The target was the regulatory subunit of acetolactate synthase 2 from Gammaproteobacteria, possibly just one domain of it: MQQYQLVITANRRPETLERLLRVVRHRGFEVISLHSETQEKTLHLQLKVQSEREVELLINQLVKLPDVLDLH

The starting binder was a 122-residue nanobody: QVQLQESGGGLVQAGGSLRLSCAASGNTDNIGIMGWYRQAPGKEREFVASITRSGNTYYADSVKGRFTISRDNAKNTVYLQMNSLKPEDTAVYYCAVNVALLSDSDEPSHYWGQGTQVTVSS

Predicted structure:
């Protein structure tokens, strides 16, 4: 069981945060902490997640999402 | 409104190399993630590689170590260097970009190119 920190920048739509969290859950990752801020038209999300799965599996799904602008 | 033009596809023998290019035009100041996807006949479109605005790269397992994505932010162009090509890499390759939305518009945040054919013969 390993923990990972992700920092995501995305377009600020009403559904964006929920969509991101759905992908996290669907890929078998547990959210341990979450901090989000909105700034003008962008959402800045700091996630700490935990799983037995490799984080690359989650990252590859997140970078496919239409409103995601950056991820590290 | 971003337009994408892929180039560099073609026919190549197995073991060979190709370099795909995708030039973005239009409102390019707000391009975020740029990426490549592919679709083989009878299969769903699949992720190949992406590169973020800050330069982080991500690859599908099937192409790691063989493909390299890069971008030139001054030219708003993303590249896919494909080495050690295999017949299973045969597909139409699509460029895609995500853009930052600066207004409360209904405009898309995700744009696709028309695709370029890559055929790898044995």
């Amino acid at each position: 069981m390993q923990q990972y920190q992700l920092v995501i920048t995305a377009n600020r739509r009403p559904e964006t945060l929920e969509r991101l969290l759905r992908v996290v859950r669907h890929r078998g990752f547990e959210v341990i902490s979450l901090h989000s801020e909105t700034q003008e038209k962008t959402l800045h999300l700091q996630l700490k997640v935990q799983s037995e799965r490799e984080v690359e599996l989650l990252i590859n799904q997140l970078v496919k999402l239409p409103d995601v602008l950056d991820l590290h | 409104q971003v337009q994408l033009q892929e180039s560099g596809g073609g026919l190549v023998q197995a073991g060979g190399s190709l370099r795909l290019s995708c030039a973005a035009s239009g409102n390019t100041d707000n391009i975020g993630i740029m990426g490549w996807y592919r679709q083989a006949p009878g299969k769903e479109r699949e992720f190949v590689a992406s590169i973020t605005r800050s330069g982080n790269t991500y690859y599908a397992d099937s192409v790691k170590g063989r493909f390299t994505i890069s971008r030139d932010n001054a030219k708003n162009t993303v590249y896919l260097q494909m080495n050690s090509l295999k017949p299973e890499d045969t597909a139409v390759y699509y460029c895609a970009v995500n853009v930052a939305l600066l207004s409360d518009s209904d405009e898309p945040s995700h744009y696709w190119g028309q695709g370029t054919q890559v055929t790898v013969s044995s």

The site spanned a target helix running from Glu56 to Lys64, the loop after it, and the strand from Leu69 to His72, with Asn11, Arg13 and Lys41 nearby. The nanobody met it with framework residues and all three binding loops, CDR1, CDR2 and CDR3. Numbering runs sequentially along each chain and follows no antibody scheme. All structures and binding outcomes here were computed, and none was measured. Each round made one replacement in the baseline, the best design up to that point.

The first round tried Tyr59→Ile in CDR2, where the tyrosine's backbone hydrogen-bonded to the target's Asn60. The predicted effect was neutral. Isoleucine only grazed Asn60, which suggests that the bond contributed little.

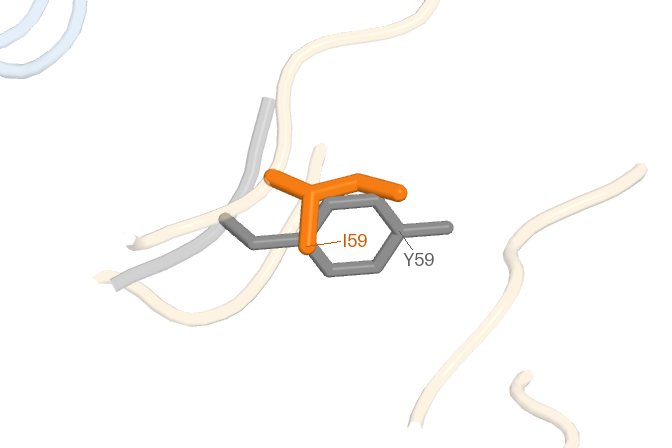
Tyr59→Ile, with no target residue near enough to draw; close-ups show the old side chain in gray, the new one in orange and target residues in blue. These views use one predicted model apiece and draw its polar contacts as dashes; only those that persist from model to model count as bonds in the text.

Tyr59→Asn put a small polar side chain at the same spot beside the target's Asn60. Again the predicted effect was negligible. Asparagine also made only a faint contact, so the position seemed to accept quite different chemistries.

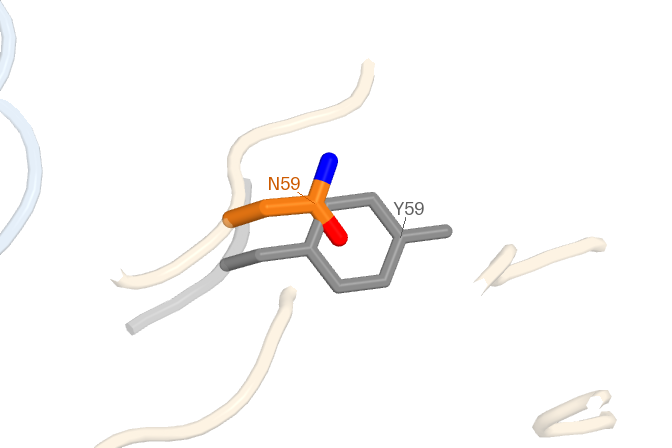
Tyr59→Asn, with no target residue close enough to appear.

Next came Ser54→Gly in CDR2, removing a hydroxyl that hydrogen-bonded to the target's Asp70. Predicted binding stayed about level. Glycine had no steady contact with the target. The serine's bond may have been worth little because water can serve an exposed carboxylate about as well.

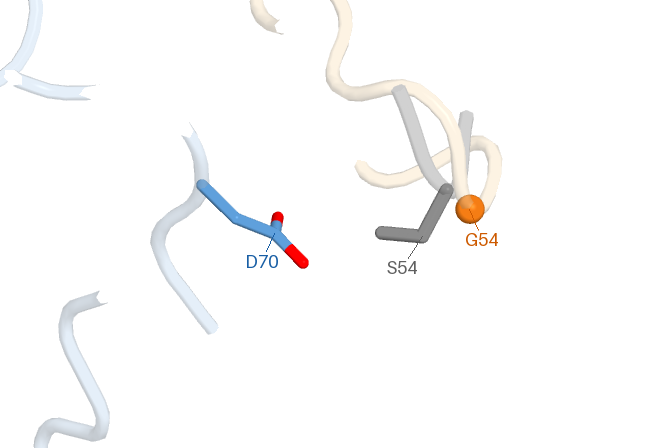
Ser54→Gly beside the target's Asp70.

In CDR3, His110→Val changed a residue that rested on the target's Pro66. This was neutral in the prediction. Valine rested there too, while the binder's Ser109 gained packing on the target's Asp67 and its Asn98 lost a bond to the Pro66 backbone. A modest nonpolar surface was apparently enough against the proline ring.

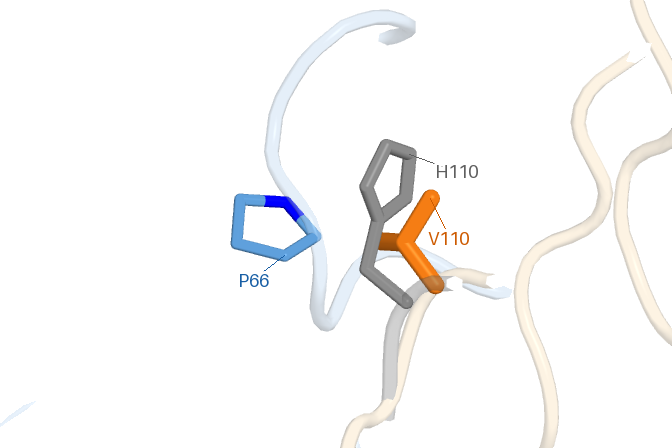
His110→Val with the target's Pro66.

Pro108→Arg replaced a CDR3 proline that just brushed the target's Arg13. The predicted effect was positive, and this design became the baseline. Arginine found no steady partner on the target, so the contacts do not explain the gain. Removing proline's backbone restraint may have let the loop settle more comfortably.

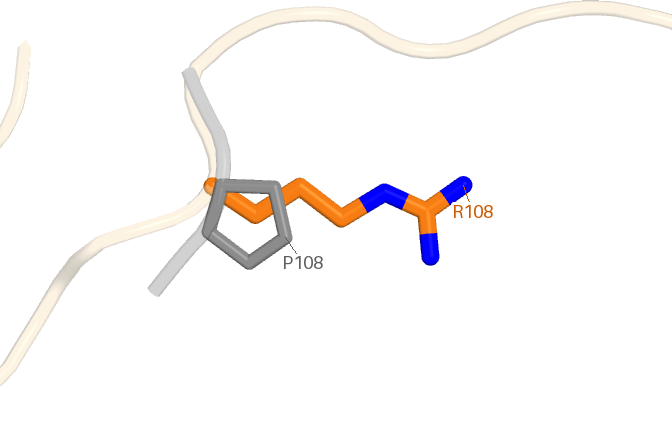
Pro108→Arg, with no target residue within drawing range.

Next door, Glu107→Trp altered a residue whose backbone hydrogen-bonded to the target's Arg13. The prediction showed essentially no effect. Tryptophan kept that bond and added nothing, as might be expected of a contact made through the main chain.

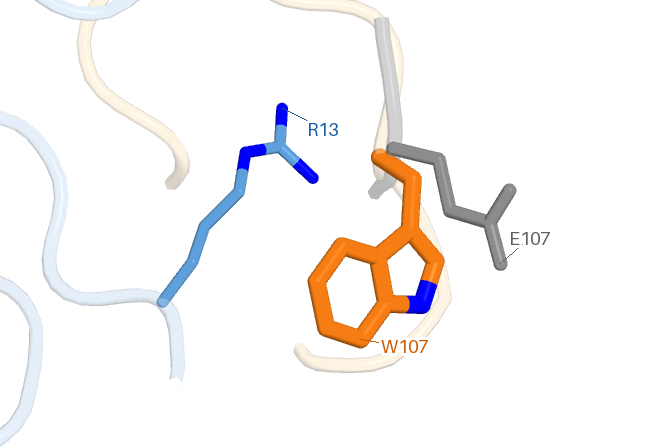
Glu107→Trp and the target's Arg13.

Tyr58→Leu took on a CDR2 residue that lay against the target's Ile59, Val63 and Leu71 and hydrogen-bonded to the Leu71 backbone. Here the predicted effect was negative. Leucine still reached Ile59 and Val63 but lost both links to Leu71. The binder's Phe47 also came off the target's Asn60, and its Thr52 off Asp70. Tyrosine probably suited this patch because its ring could cover the nonpolar side chains while its hydroxyl reached the strand.

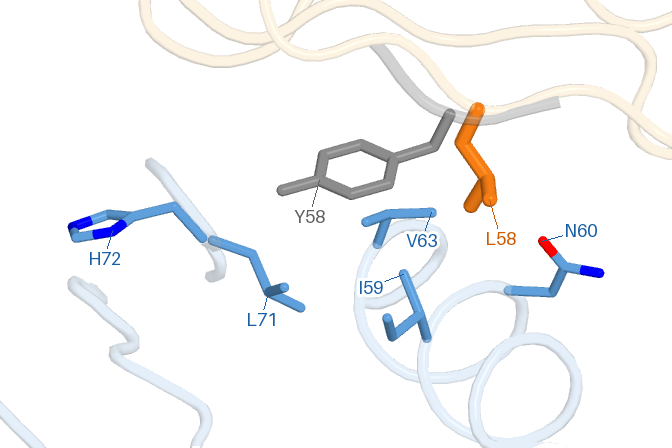
Tyr58→Leu among the target's Ile59, Asn60, Val63, Leu71 and His72.

Back in CDR3, Leu101→Ile reshaped a residue that lay against the target's Asn11 and bonded to it through the backbone. The result was a neutral predicted effect. Isoleucine kept both contacts and also touched Arg13. The binder's Ser105 gained a backbone bond to that arginine, while its Asp104 lost a salt bridge with the target's Lys41. These shifts may have cancelled out, or each may have mattered little.

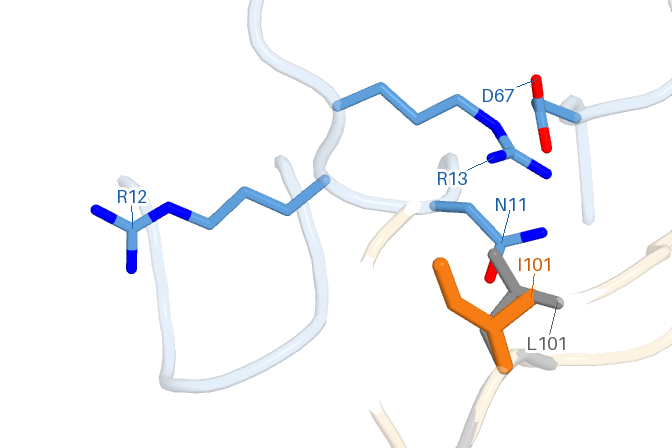
Leu101→Ile near the target's Asn11, Arg12, Arg13 and Asp67.

Asp104→Asn removed the charge from the CDR3 residue that paired with the target's Lys41. Predicted binding hardly moved. Asparagine held no lasting contact, though the binder's Ile33 gained packing on the target's Val63 and its Asn56 bonded to the Leu71 backbone. With two rounds losing the salt bridge at no net cost, it looked dispensable.

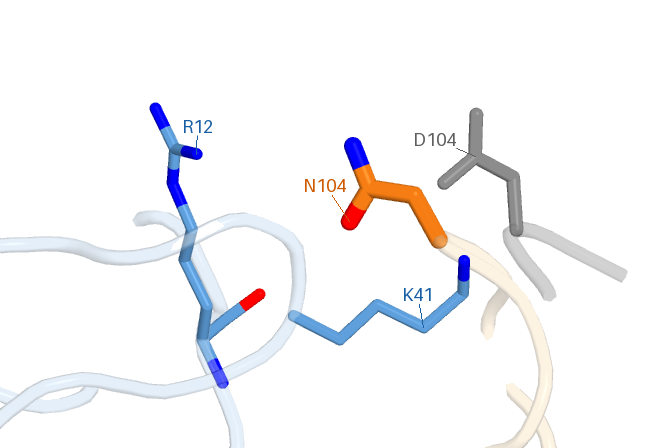
Asp104→Asn with the target's Arg12 and Lys41.

In CDR1, Gly32→Ala added a methyl group where glycine had scarcely reached the target's Leu69. That had a positive predicted effect and was carried forward. Alanine packed against the leucine, although the binder's Ile33 and Thr52 lost packing on the target's Asp70, and its Tyr58 on Leu71. The methyl probably covered exposed nonpolar surface, and it may also have steadied the loop.

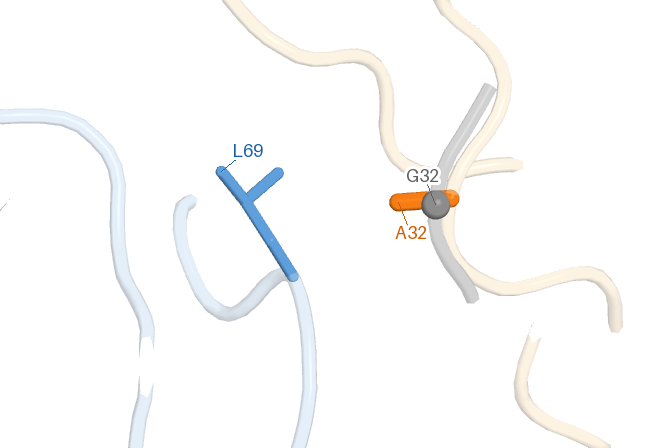
Gly32→Ala next to the target's Leu69.

Thr52→Ser trimmed a methyl from a CDR2 residue that by then only skimmed the target's Asp70 and Leu71. The predicted effect came out positive, and the replacement joined the baseline. Serine packed on Asp70 and hydrogen-bonded to it. The binder's Asn56 and Tyr58 gained bonds to the same aspartate, and Tyr58 settled back onto Leu71. The smaller side chain likely let the loop close around the carboxylate with several donors at once.

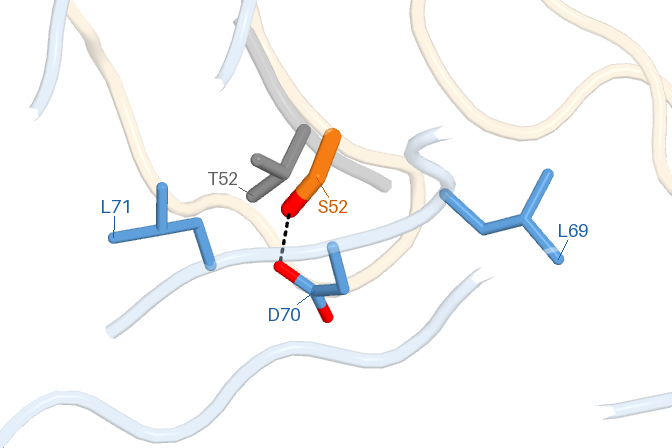
Thr52→Ser facing the target's Leu69, Asp70 and Leu71.

Asn98→Lys changed a CDR3 residue that rested on the target's Pro66 and hydrogen-bonded to the backbone of Leu65, Pro66 and Val68. The predicted effect was strongly negative. Lysine still touched Pro66, but its bonds went to the backbone of Val63, Leu65 and Val68. Elsewhere the binder's Ile33, Tyr37 and Phe47 lost their packing on the target's Val68, Lys64 and Asn60, respectively. A compact, neutral amide seemed to fit this turn, whereas the longer, charged lysine may have wedged the surfaces apart.

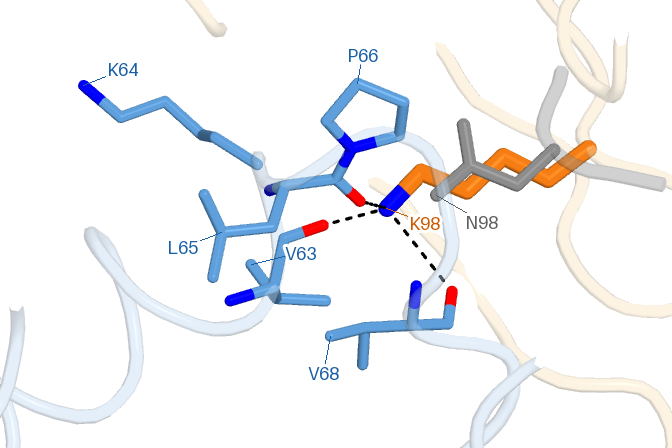
Asn98→Lys among the target's Val63, Lys64, Leu65, Pro66 and Val68.

Ser50→Thr added a methyl to a CDR2 residue in only glancing contact with the target's Val63. This produced a large negative effect in the prediction. Threonine touched Val63 just as lightly, but its neighbours lost contacts: Ser52 its packing on the target's Asp70, Tyr58 its bond to Asp70, and Asn56 its bond to the Leu71 backbone. The branched side chain may have crowded the loop and shifted it against the strand.

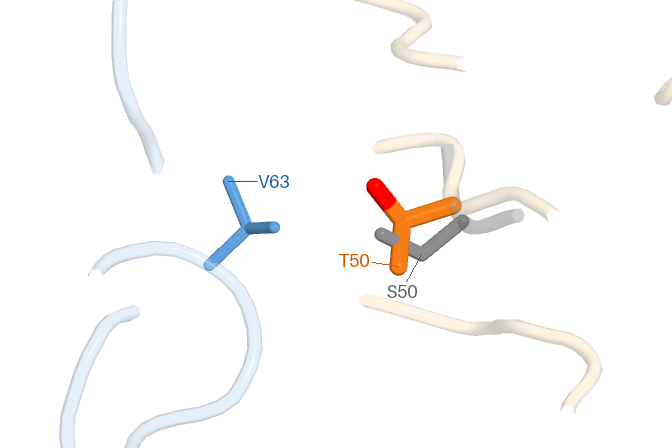
Ser50→Thr beside the target's Val63.

Ala100→His enlarged a CDR3 residue that sat against the target's Leu69. The predicted effect was neither positive nor negative. Histidine kept the same contact, so there appeared to be room for the ring but no reward for it.

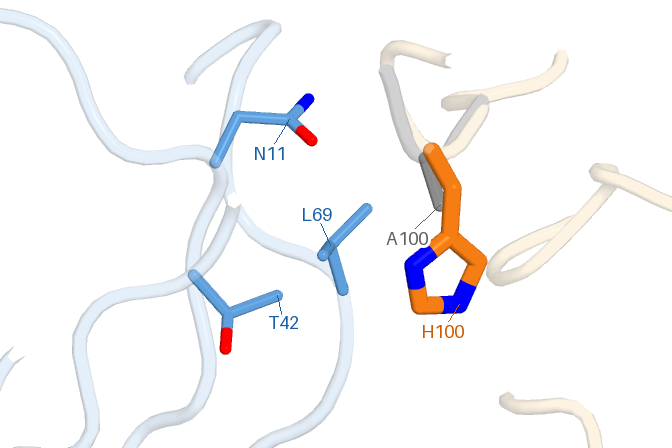
Ala100→His with the target's Asn11, Thr42 and Leu69.

Ser109→Thr modified a CDR3 residue that hydrogen-bonded to the target's Asp67 and to the backbone of Pro66. No appreciable effect was predicted. Threonine held on to Asp67 and exchanged the Pro66 bond for one to Arg13, apparently an even trade.

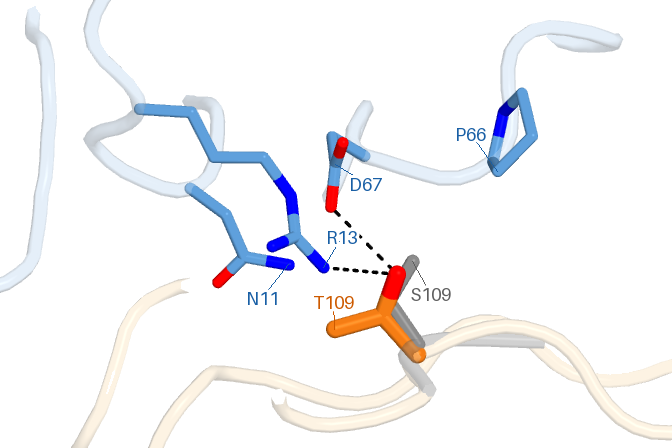
Ser109→Thr near the target's Asn11, Arg13, Pro66 and Asp67.

Asp106→Glu lengthened an acidic CDR3 residue that made marginal contact with the target's Arg13. Its predicted effect was neutral. Glutamate formed no stable contact, so the extra reach did not yield a salt bridge.

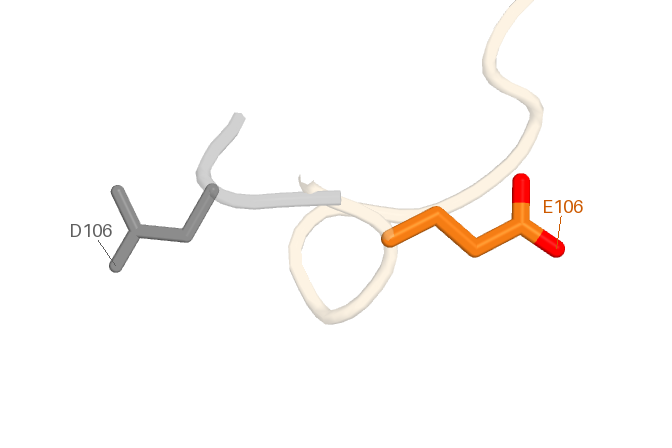
Asp106→Glu, with the old binder laid onto the new pose and no target residue close enough to draw.

The best design overall carried Gly32→Ala + Thr52→Ser + Pro108→Arg. It had a confidently modelled interface and far better predicted binding than the starting nanobody.

Its sequence was: QVQLQESGGGLVQAGGSLRLSCAASGNTDNIAIMGWYRQAPGKEREFVASISRSGNTYYADSVKGRFTISRDNAKNTVYLQMNSLKPEDTAVYYCAVNVALLSDSDERSHYWGQGTQVTVSS

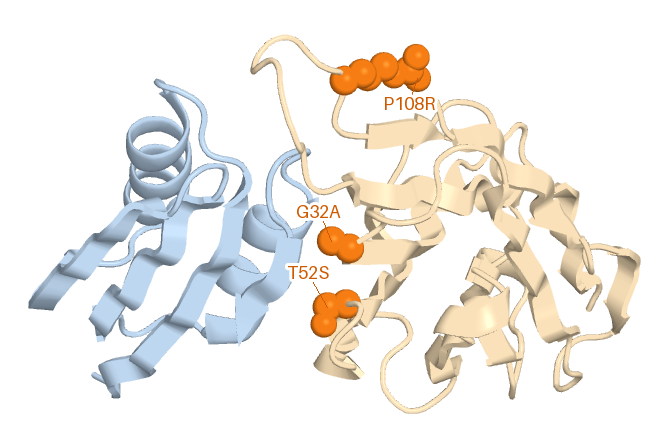
The whole final complex, with the target in pale blue, the binder in pale orange and the side chains that differ from the start as orange spheres.

For this target, the predictions favored a close fit along the stretch from its Ile59 to its Leu71. On the binder, that meant tyrosine at 58 to cover the nonpolar patch and bond to the strand, and asparagine at 98 to meet the backbone around the target's Pro66. It also meant a small nonpolar side chain at 32 against the target's Leu69, and unbranched serines at 50 and 52, which seemed to let CDR2 gather donors around the target's Asp70. Arginine was preferred to proline at 108, for reasons the contacts left open. The binder's Ile33, Tyr37 and Phe47 supplied further packing but were never varied.

The predictions argued against shrinking binder position 58 to leucine, putting a long charged side chain at 98, or adding even a methyl at 50. They were indifferent to the replacements tried at 54, 59, 100, 101, 104, 106, 107, 109 and 110. Snug packing and well-placed neutral hydrogen-bond donors appeared to count for more than the salt bridge to the target's Lys41.